A nanobody against an Amycolatopsis STAS domain

How does a binder grip a surface where small nonpolar groups lie among charged side chains? This site on a STAS domain-containing protein from Amycolatopsis mixed valine, alanine and glycine with arginine and aspartate. Covering the first kind is generally favorable, whereas taking water away from the second carries a cost.

The target sequence: MSSREAAVQDTSIPTGPGLRIADLTGTSGIRVVGVIDPSTRSIWEQRLDVLVGAGGGTIDLSRLAFADVRGVSALVDAAHRVRPPRSLTVRHAPESVRKVLRLFWAEEYMNLLNEGMRPR

The starting nanobody: EVQLVESGGGLVQPGRSLTLSCAASGFTVSGALMTWYRQAPGKQRELVAFIVVGKIGYADSVKGRFTISRDNAKNSIYLQMNSLRPEDTALYYCAAIDMSSRDIDDENQYWGQGTQVTVSS

A model of the two together, with the target as the first chain:
């Protein structure tokens, strides 16, 4: 059989997805463009899994317009799965994401944004 | 060549309304993430509203007062700003990322030059 089409389908997210993700040039990581919400969540989670499996890296959010709380939760969960001394770090997070991190994940806010917990 | 041209800014009294326009050329607004940003002197630029493929969102500070819309035939987006307050005073920018582009590694976010909105007695 099979070589049926790999094309598979899937990622089908496209019911109008407003999310695209590309690898950064020159460093390990990804650039995220658009919106993270229920219609794009599977794309987001799959790409986070790939990044975790690659040992972490930088997530550039300079082109992200919005992420819902569950999208931020997925990011936090991914960061916890990267084993030290490797890590995930976030660059250019929009204020809406930073607010969610400060409200619900204060410790991870420092770690993900490369702020470090100096007192420790 | 991609261009974004904002218009419609001005000086208005608190409580009044303005409509900003952003006319795009070089790409199709219906295939793009279109965003209004604003920046007041001494403050960081902040997202005000966005529209992408049937989704719209707003900053909390403007929800219920501002409405973004798109006119595909004129290849333009708009920001209707009602119940304006002094804290809405800022330079407002239209920005675009063409989501249909094959390669998003490059610097492919485009900016207009901005239109000033001043809300003052």
């Amino acid at each position: 059989m099979s070589s049926r089409e790999a094309a598979v389908q899937d990622t089908s997210i496209p019911t109008g997805p407003g999310l695209r993700i590309a690898d950064l040039t020159g460093t390990s990581g990804i650039r995220v463009v658009g919106v993270i919400d229920p219609s794009t969540r599977s794309i987001w989670e799959q790409r986070l899994d790939v990044l975790v499996g690659a040992g972490g890296g930088t997530i550039d959010l300079s082109r992200l317009a919005f992420a819902d709380v569950r999208g931020v939760s997925a990011l936090v969960d991914a960061a916890h799965r990267v084993r030290p001394p490797r890590s995930l770090t976030v660059r250019h997070a929009p204020e809406s994401v930073r607010k969610v991190l400060r409200l619900f994940w204060a410790e991870e806010y420092m770690n993900l944004l490369n702020e470090g917990m100096r007192p420790r | 060549e991609v261009q974004l041209v904002e218009s419609g800014g001005g000086l208005v009294q608190p409580g009044r309304s303005l409509t900003l326009s952003c006319a795009a050329s070089g790409f199709t607004v219906s295939g793009a993430l279109m965003t209004w940003y604003r920046q007041a002197p001494g403050k960081q630029r902040e997202l005000v509203a966005f529209i992408v493929v049937g989704k719209i969102g707003y900053a909390d500070s403007v929800k219920g007062r501002f409405t973004i819309s798109r006119d595909n035939a004129k290849n333009s987006i708009y920001l209707q700003m009602n119940s304006l307050r002094p804290e809405d005073t800022a330079l407002y920018y239209c920005a675009a990322i063409d989501m249909s582009s094959r390669d998003i590694d490059d610097e492919n976010q485009y900016w207009g030059q901005g239109t000033q909105v001043t809300v003052s007695s």

All structures and binding effects described here were computed, and none was measured. Numbering runs sequentially along each chain, without an antibody scheme. Mutations were always in the nanobody, and each variant was compared with the best design so far, called the reference.

The first variant was Ser101→Pro/Glu107→Val/Asn108→Glu, all in CDR3. The Ser101 backbone had hydrogen-bonded to target Arg20, while Glu107 formed a salt bridge and Asn108 a hydrogen bond with target Arg63. The modelled interface deteriorated sharply, leaving no reliable pose. Proline may have distorted the loop, but its effect could not be separated from the others.

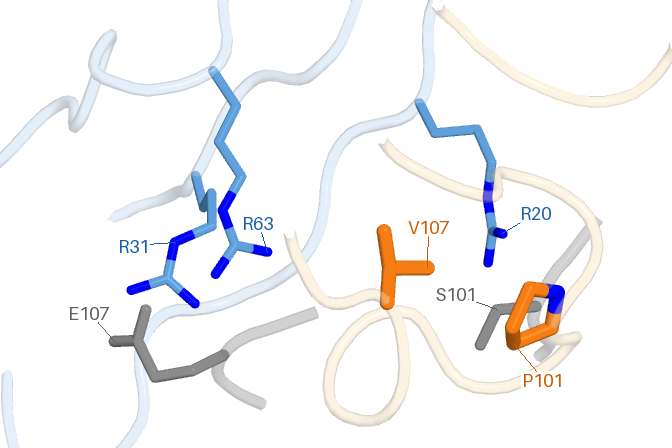
Glu107→Val and Ser101→Pro are overlaid on the earlier pose near target Arg20, Arg31 and Arg63, with old side chains gray, new ones orange and target residues blue. These views use one predicted model apiece and draw its polar contacts as dashes; some don't hold up in repeat predictions, and the text doesn't count them.

Leu33→Tyr/Phe50→Ile/Ile104→Asp changed a residue in each CDR. Leu33 had rested on target Ala65, Phe50 on target Val35, Ala65 and Phe66, and Ile104 on target Arg20, Ile21 and Ala22. Again the modelled interface deteriorated badly, and the nanobody could not be placed with confidence. Putting a charge where a nonpolar side chain had packed was one plausible cause.

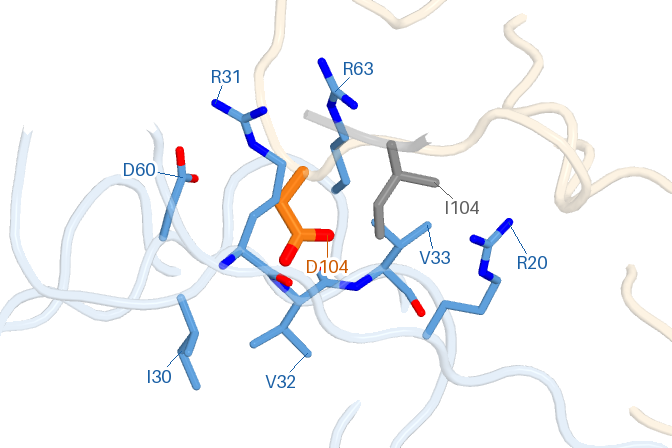
Ile104→Asp is overlaid on the earlier pose near target Arg20, Arg31 and Val33.

In Leu33→His/Ser101→Trp/Asp105→Arg, the leucine had touched target Ala65, the serine had bonded to target Arg20, and the CDR3 aspartate had hydrogen-bonded to target Thr25 and Arg31. A large deterioration followed, with no dependable model of the complex. The new arginine may have been repelled by those of the target.

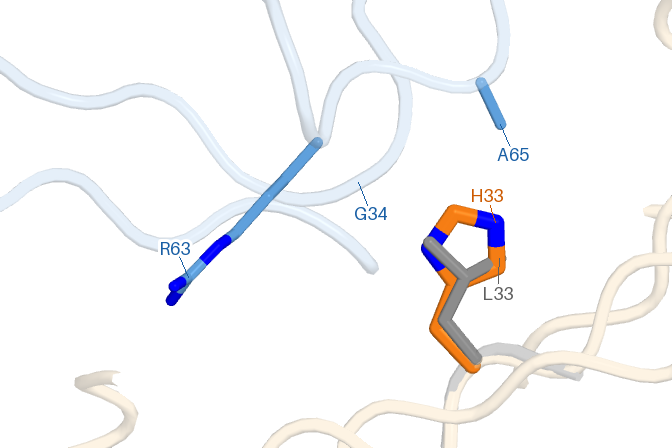
Leu33→His is overlaid on the earlier pose near target Gly34, Arg63 and Ala65.

Asp106→Asn neutralized a CDR3 residue whose backbone had bonded to target Arg63. The modelled interface deteriorated, and the pose became uncertain. Asparagine has the same backbone, so that contact did not explain the result; the negative charge may have helped near the target's arginines.

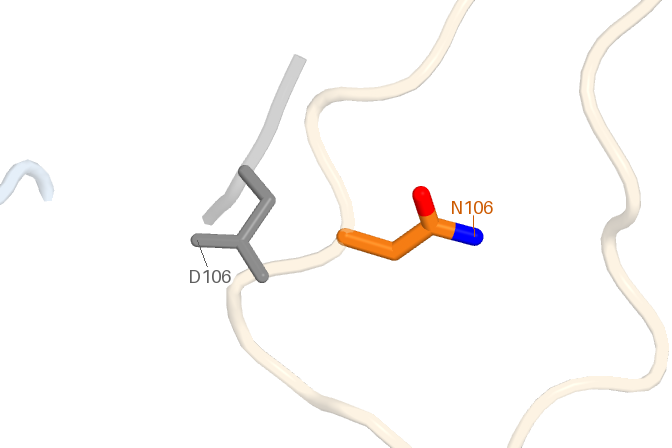
Asp106→Asn is overlaid on the earlier pose, with no target residue close enough to draw.

Next came Lys55→Ser/Ile104→Leu/Glu107→Val. Lys55, in CDR2, had made a salt bridge with target Asp37 and a hydrogen bond to target Ser39. Ile104 had lain along the target strand from Arg20 to Ala22, and Glu107 had paired with target Arg63. The modelled interface improved greatly, and this variant became the reference.

In a shifted pose, Ser55 hydrogen-bonded to target Asp37, Leu104 kept the strand contacts, and Val107 lay against target Arg63 and bonded to it through the backbone. Binder Leu33, Val52 and Val53 reached target Gly34, Gly18 and Pro17 respectively, while some contacts lapsed, including the Asp106 bond. Nonpolar packing may have been worth more than the salt bridges, though no single mutation could be credited.

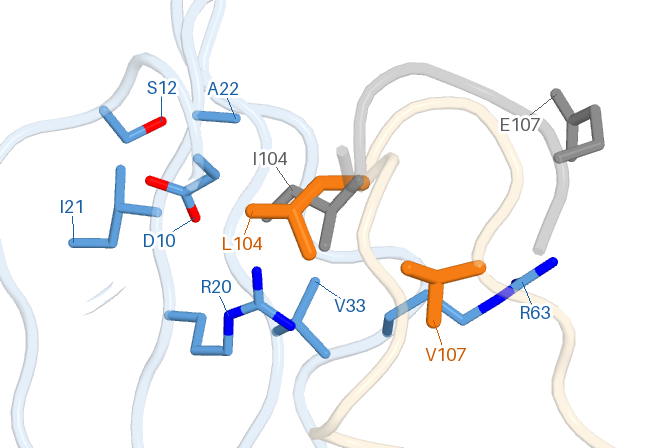
Ile104→Leu and Glu107→Val are shown with target Arg20, Ile21, Ala22, Val33 and Arg63.

Thr35→Ile altered a CDR1 residue that had only grazed target Ala65. The modelled interface improved, and the mutation was carried forward. Ile35 now packed against that alanine, probably because a larger, nonpolar side chain better reached its methyl group. The pose shifted too, with binder Gln109 bonding to target Arg63 and binder Val53 leaving target Pro17.

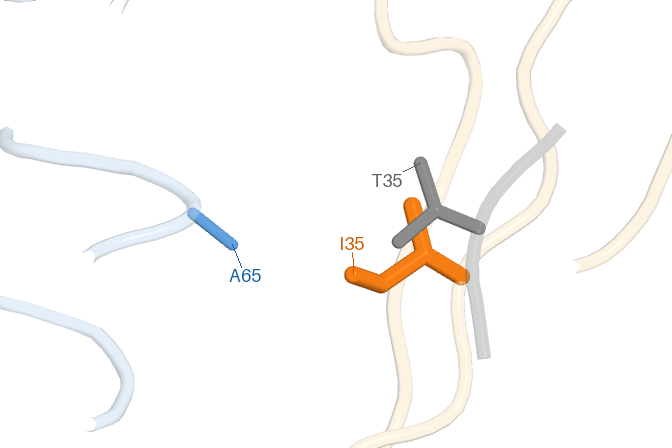
Thr35→Ile is shown with target Ala65.

Leu33→Tyr/Leu104→Trp/Val107→Glu replaced the side chains covering, respectively, target Gly34 and Val35, the target's Arg20 strand, and target Arg63. The modelled interface deteriorated severely, and no convincing pose emerged. The aromatic rings may have been too bulky, and restoring the glutamate did not compensate.

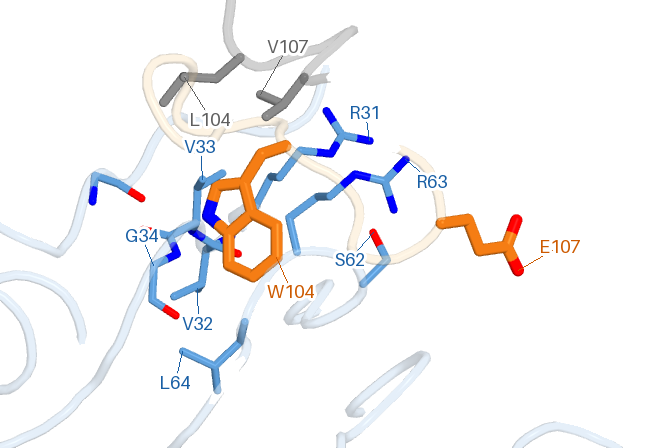
Leu104→Trp and Val107→Glu are overlaid on the earlier pose near target Arg20, Val33 and Arg63.

In Val53→Gly/Ser101→Val/Asn108→Glu, the CDR2 valine had brushed target Thr15, Gly16 and Gly18, the serine backbone had bonded to target Arg20, and the asparagine had skimmed target Arg63. Here the modelled interface improved, giving a new reference. Gly53 made no lasting contact, and Val101 and Glu108 behaved like their predecessors. Elsewhere, the backbone of binder Arg102 bonded to target Arg20, Leu104 took over from Val107 against target Val33, and the Gln109 bond disappeared. The benefit may therefore have come indirectly, through loop shape.

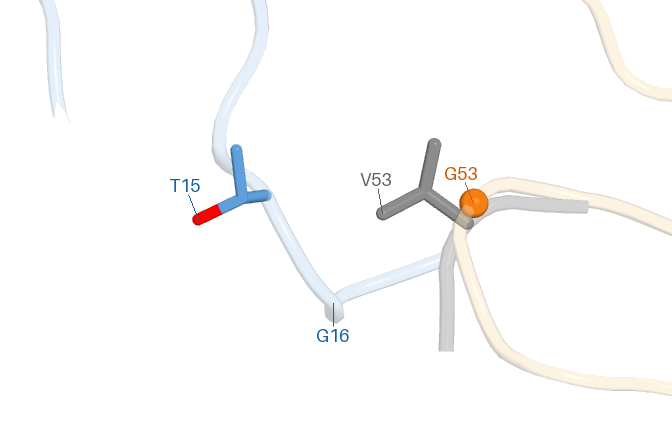
Val53→Gly is shown with target Thr15 and Gly16.

Ser100→Asp/Leu104→Ser/Val107→Ile lay within CDR3. Ser100 had hardly met target Arg20, Leu104 had covered target Arg20, Ile21, Ala22 and Val33, and Val107 had held target Arg63. The modelled interface deteriorated markedly. As the pose moved, Asp100 stayed peripheral, Ile107 went over to target Val33, and Ser104 made only a backbone bond to target Arg31. Losing the leucine's packing was a likely contributor.

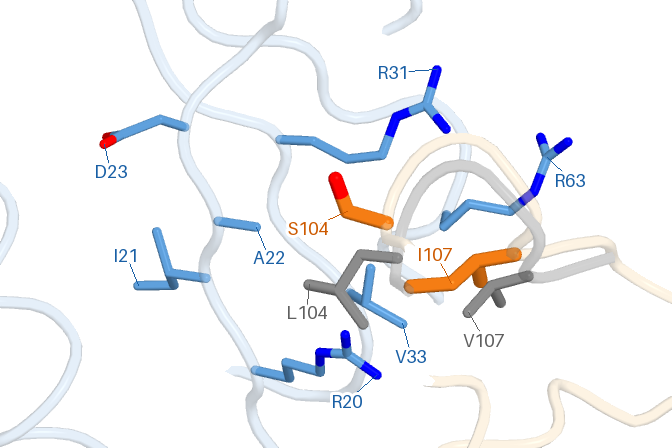
Leu104→Ser and Val107→Ile are shown with target Arg20, Ala22, Arg31, Val33 and Arg63.

Asp105→Glu lengthened a side chain by then in only faint contact with target Thr25 and Arg31. The modelled interface was essentially unchanged, so the reference stood. Glu105 hydrogen-bonded to target Thr25, but such a bond may gain little over one to water.

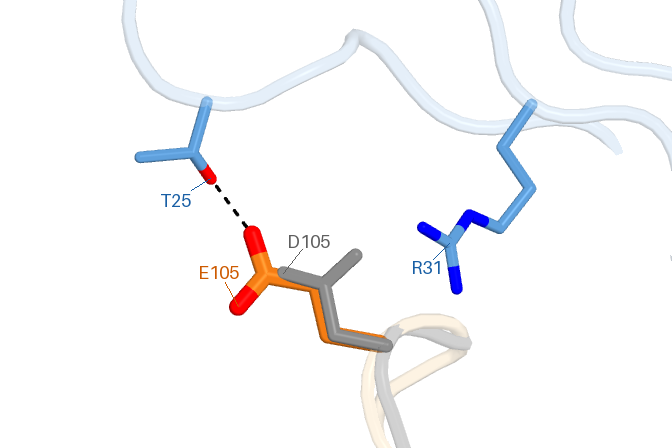
Asp105→Glu is shown with target Thr25 and Arg31.

Met99→Asn/Leu104→Met/Gln109→Glu also altered CDR3. Met99 had spread across target Gly18, Leu19, Arg20, Val33 and Gly34, Leu104 had covered the adjoining patch, and Gln109 had grazed target Ser62 and Arg63. The modelled interface deteriorated steeply, with no trustworthy pose. Short, polar asparagine probably could not replace methionine's long nonpolar chain.

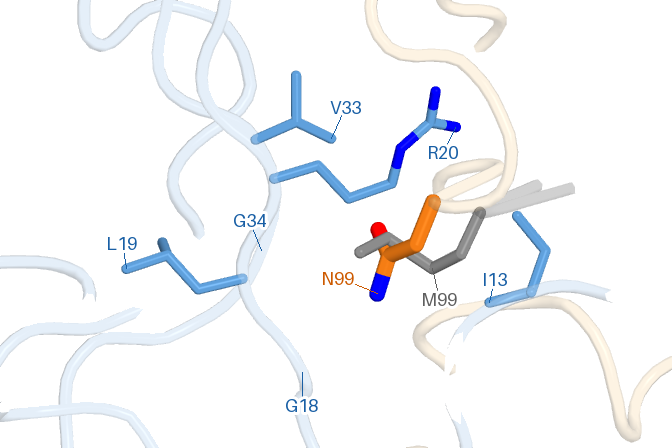
Met99→Asn is overlaid on the earlier pose near target Gly18, Leu19, Arg20, Val33 and Gly34.

In Leu33→Phe/Ile97→Val/Val101→Tyr, the leucine had touched target Gly34 and Val35, the CDR3 isoleucine had leaned on target Arg63, and the valine backbone had bonded to target Arg20. The result was a large deterioration of the modelled interface. Phe33 met target Val33, Gly34 and Ala65, Val97 moved to target Val33, and Tyr101 added packing against target Arg20. New hydrogen bonds appeared, but binder Leu47, Phe50 and Met99 lost target Ala65, Phe66 and Gly18 respectively. The added contacts may have displaced better ones.

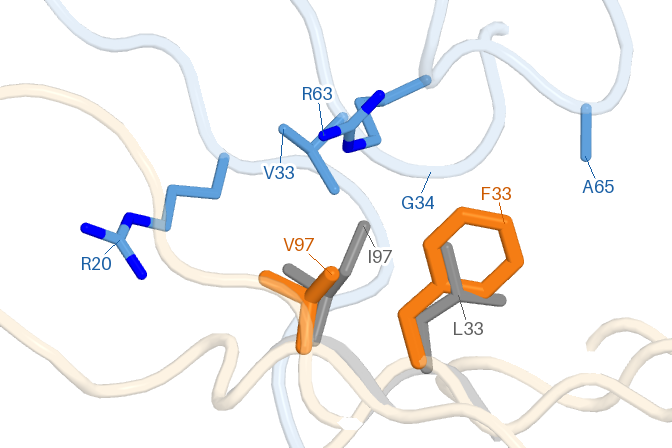
Leu33→Phe and Ile97→Val are shown near target Val33, Gly34, Arg63 and Ala65, with the old binder overlaid on the new pose.

Met99→Trp/Leu104→Gln/Gln109→Leu replaced both side chains lying on target Arg20 and Val33, along with the glutamine near target Ser62. The modelled interface deteriorated heavily, and the placement was unresolved. Bulk at position 99 and polarity at 104 were both plausible causes.

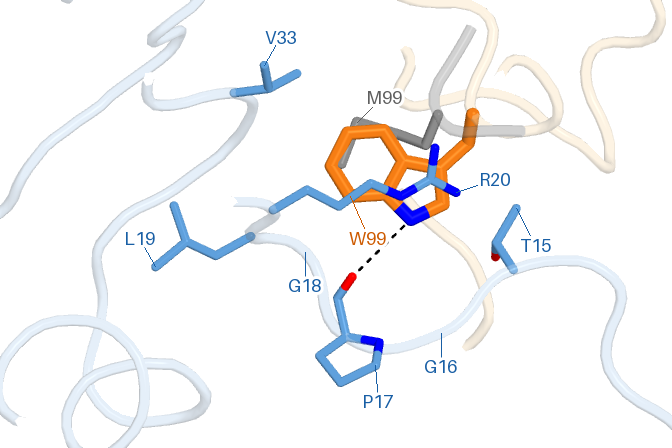
Met99→Trp is shown with target Gly18, Leu19, Arg20 and Val33.

Met99→Phe/Val101→Ser/Glu108→Tyr changed that same broadly packed methionine, the valine bonded to target Arg20, and the glutamate skimming target Arg63. The modelled interface deteriorated greatly. Phe99 kept most contacts but missed target Leu19, the other new residues touched the target as before, and binder Arg102 lost its bond to target Arg20. These small differences hardly explained so large an effect, though a rigid ring may have fitted less closely than methionine.

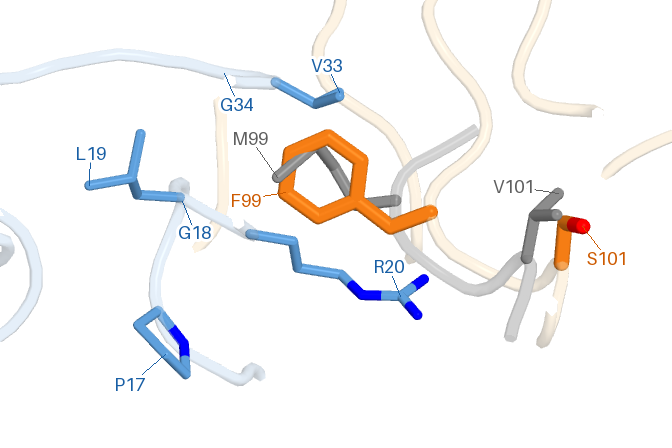
Met99→Phe and Val101→Ser are shown near target Gly18, Leu19, Arg20 and Val33, with the old binder overlaid on the new pose.

Gln109→Thr shortened a residue in light contact with target Ser62 and Arg63. The modelled interface held about level, and the reference was retained. Thr109 merely brushed target Arg63, suggesting that the position contributed little.

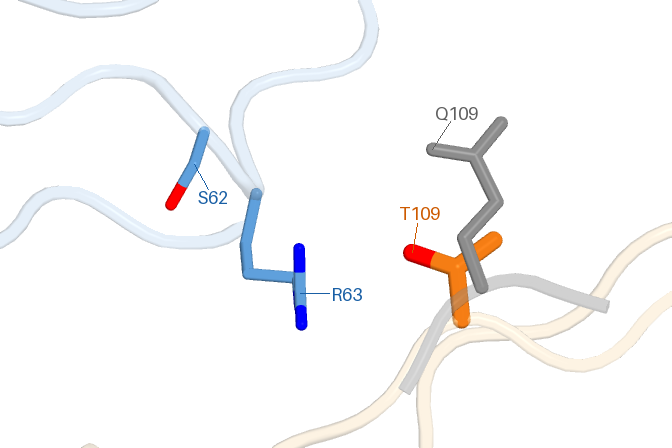
Gln109→Thr is shown with target Ser62 and Arg63.

Leu33→Ile exchanged the CDR1 side chain on target Gly34 and Val35 for its isomer. The modelled interface deteriorated sharply. Ile33 kept target Gly34 but traded target Val35 for Ala65, with which the binder's framework Leu47 lost contact. Since size and polarity were nearly equal, the position of the branch probably mattered.

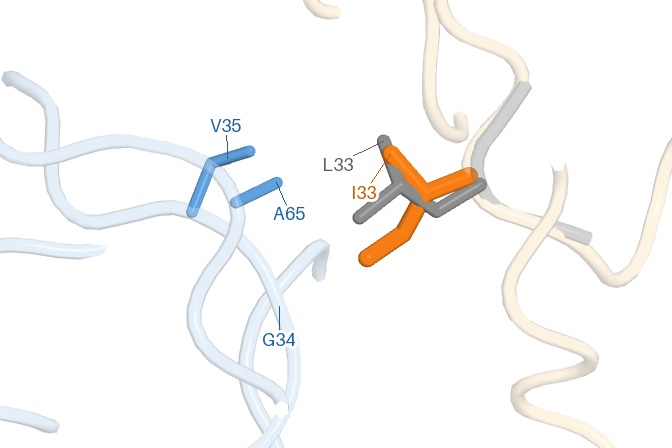
Leu33→Ile is shown with target Gly34, Val35 and Ala65.

Ile97→Gln/Glu108→Trp/Gln109→Asp changed residues around target Arg63, which the isoleucine had packed against and the others had scarcely reached. The modelled interface deteriorated by a wide margin. In a shifted pose, Gln97 bonded to the backbone of that arginine, Trp108 stayed marginal, and Asp109 had no stable contact. The hydrogen bond may have been a poor trade for nonpolar packing.

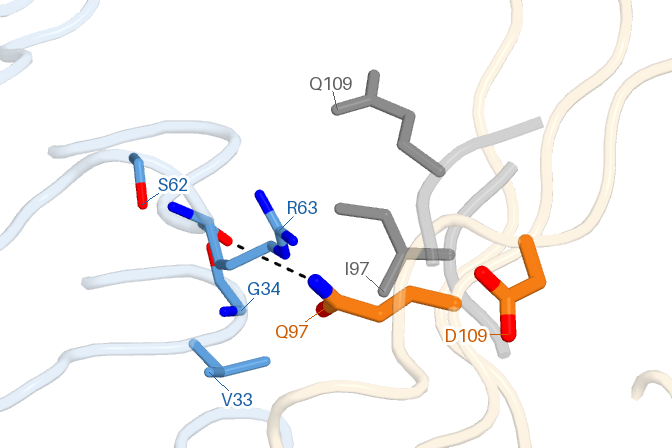
Ile97→Gln and Gln109→Asp are shown with target Val33, Gly34, Ser62 and Arg63.

The best design overall carried Thr35→Ile/Val53→Gly/Lys55→Ser/Ser101→Val/Ile104→Leu/Glu107→Val/Asn108→Glu. Its interface was confidently predicted and greatly improved over the start.

Its sequence: EVQLVESGGGLVQPGRSLTLSCAASGFTVSGALMIWYRQAPGKQRELVAFIVGGSIGYADSVKGRFTISRDNAKNSIYLQMNSLRPEDTALYYCAAIDMSVRDLDDVEQYWGQGTQVTVSS

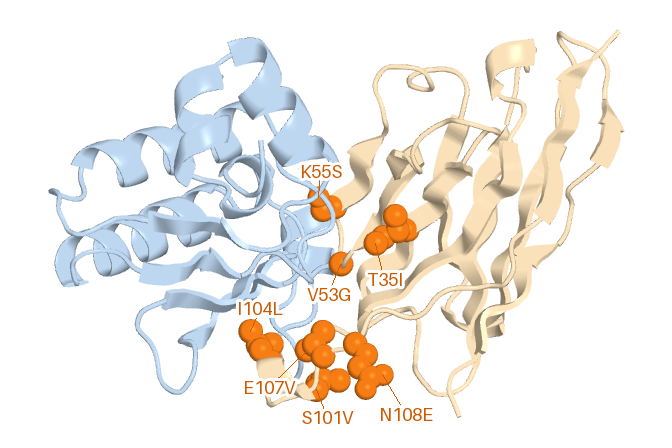
The final complex is shown with the target pale blue, the binder pale orange and the mutated side chains as orange spheres.

For this target, the predictions favored closely fitted nonpolar side chains, even against arginine. In CDR3, flexible Met99 and aliphatic Leu104 covered the target strands bearing Arg20 and Val33, while Ile97 and Val107 lay against target Arg63. Hydrogen bonds to those arginines came from the binder's backbone at positions 101, 102 and 107. Nearby, binder Leu33 covered target Gly34 and Val35, binder Ile35 and Leu47 met target Ala65, and aromatic Phe50 spanned target Val35 and Phe66. Binder Val52 added packing on target Gly18 and Val35, and small, polar Ser55 served target Asp37.

The predictions disfavored isoleucine at binder position 33 and, in the starting design, asparagine at 106. Polar or aromatic replacements at 99 and 104 also fared poorly, although always alongside other mutations, while conservative changes at 105 and 109 made little difference.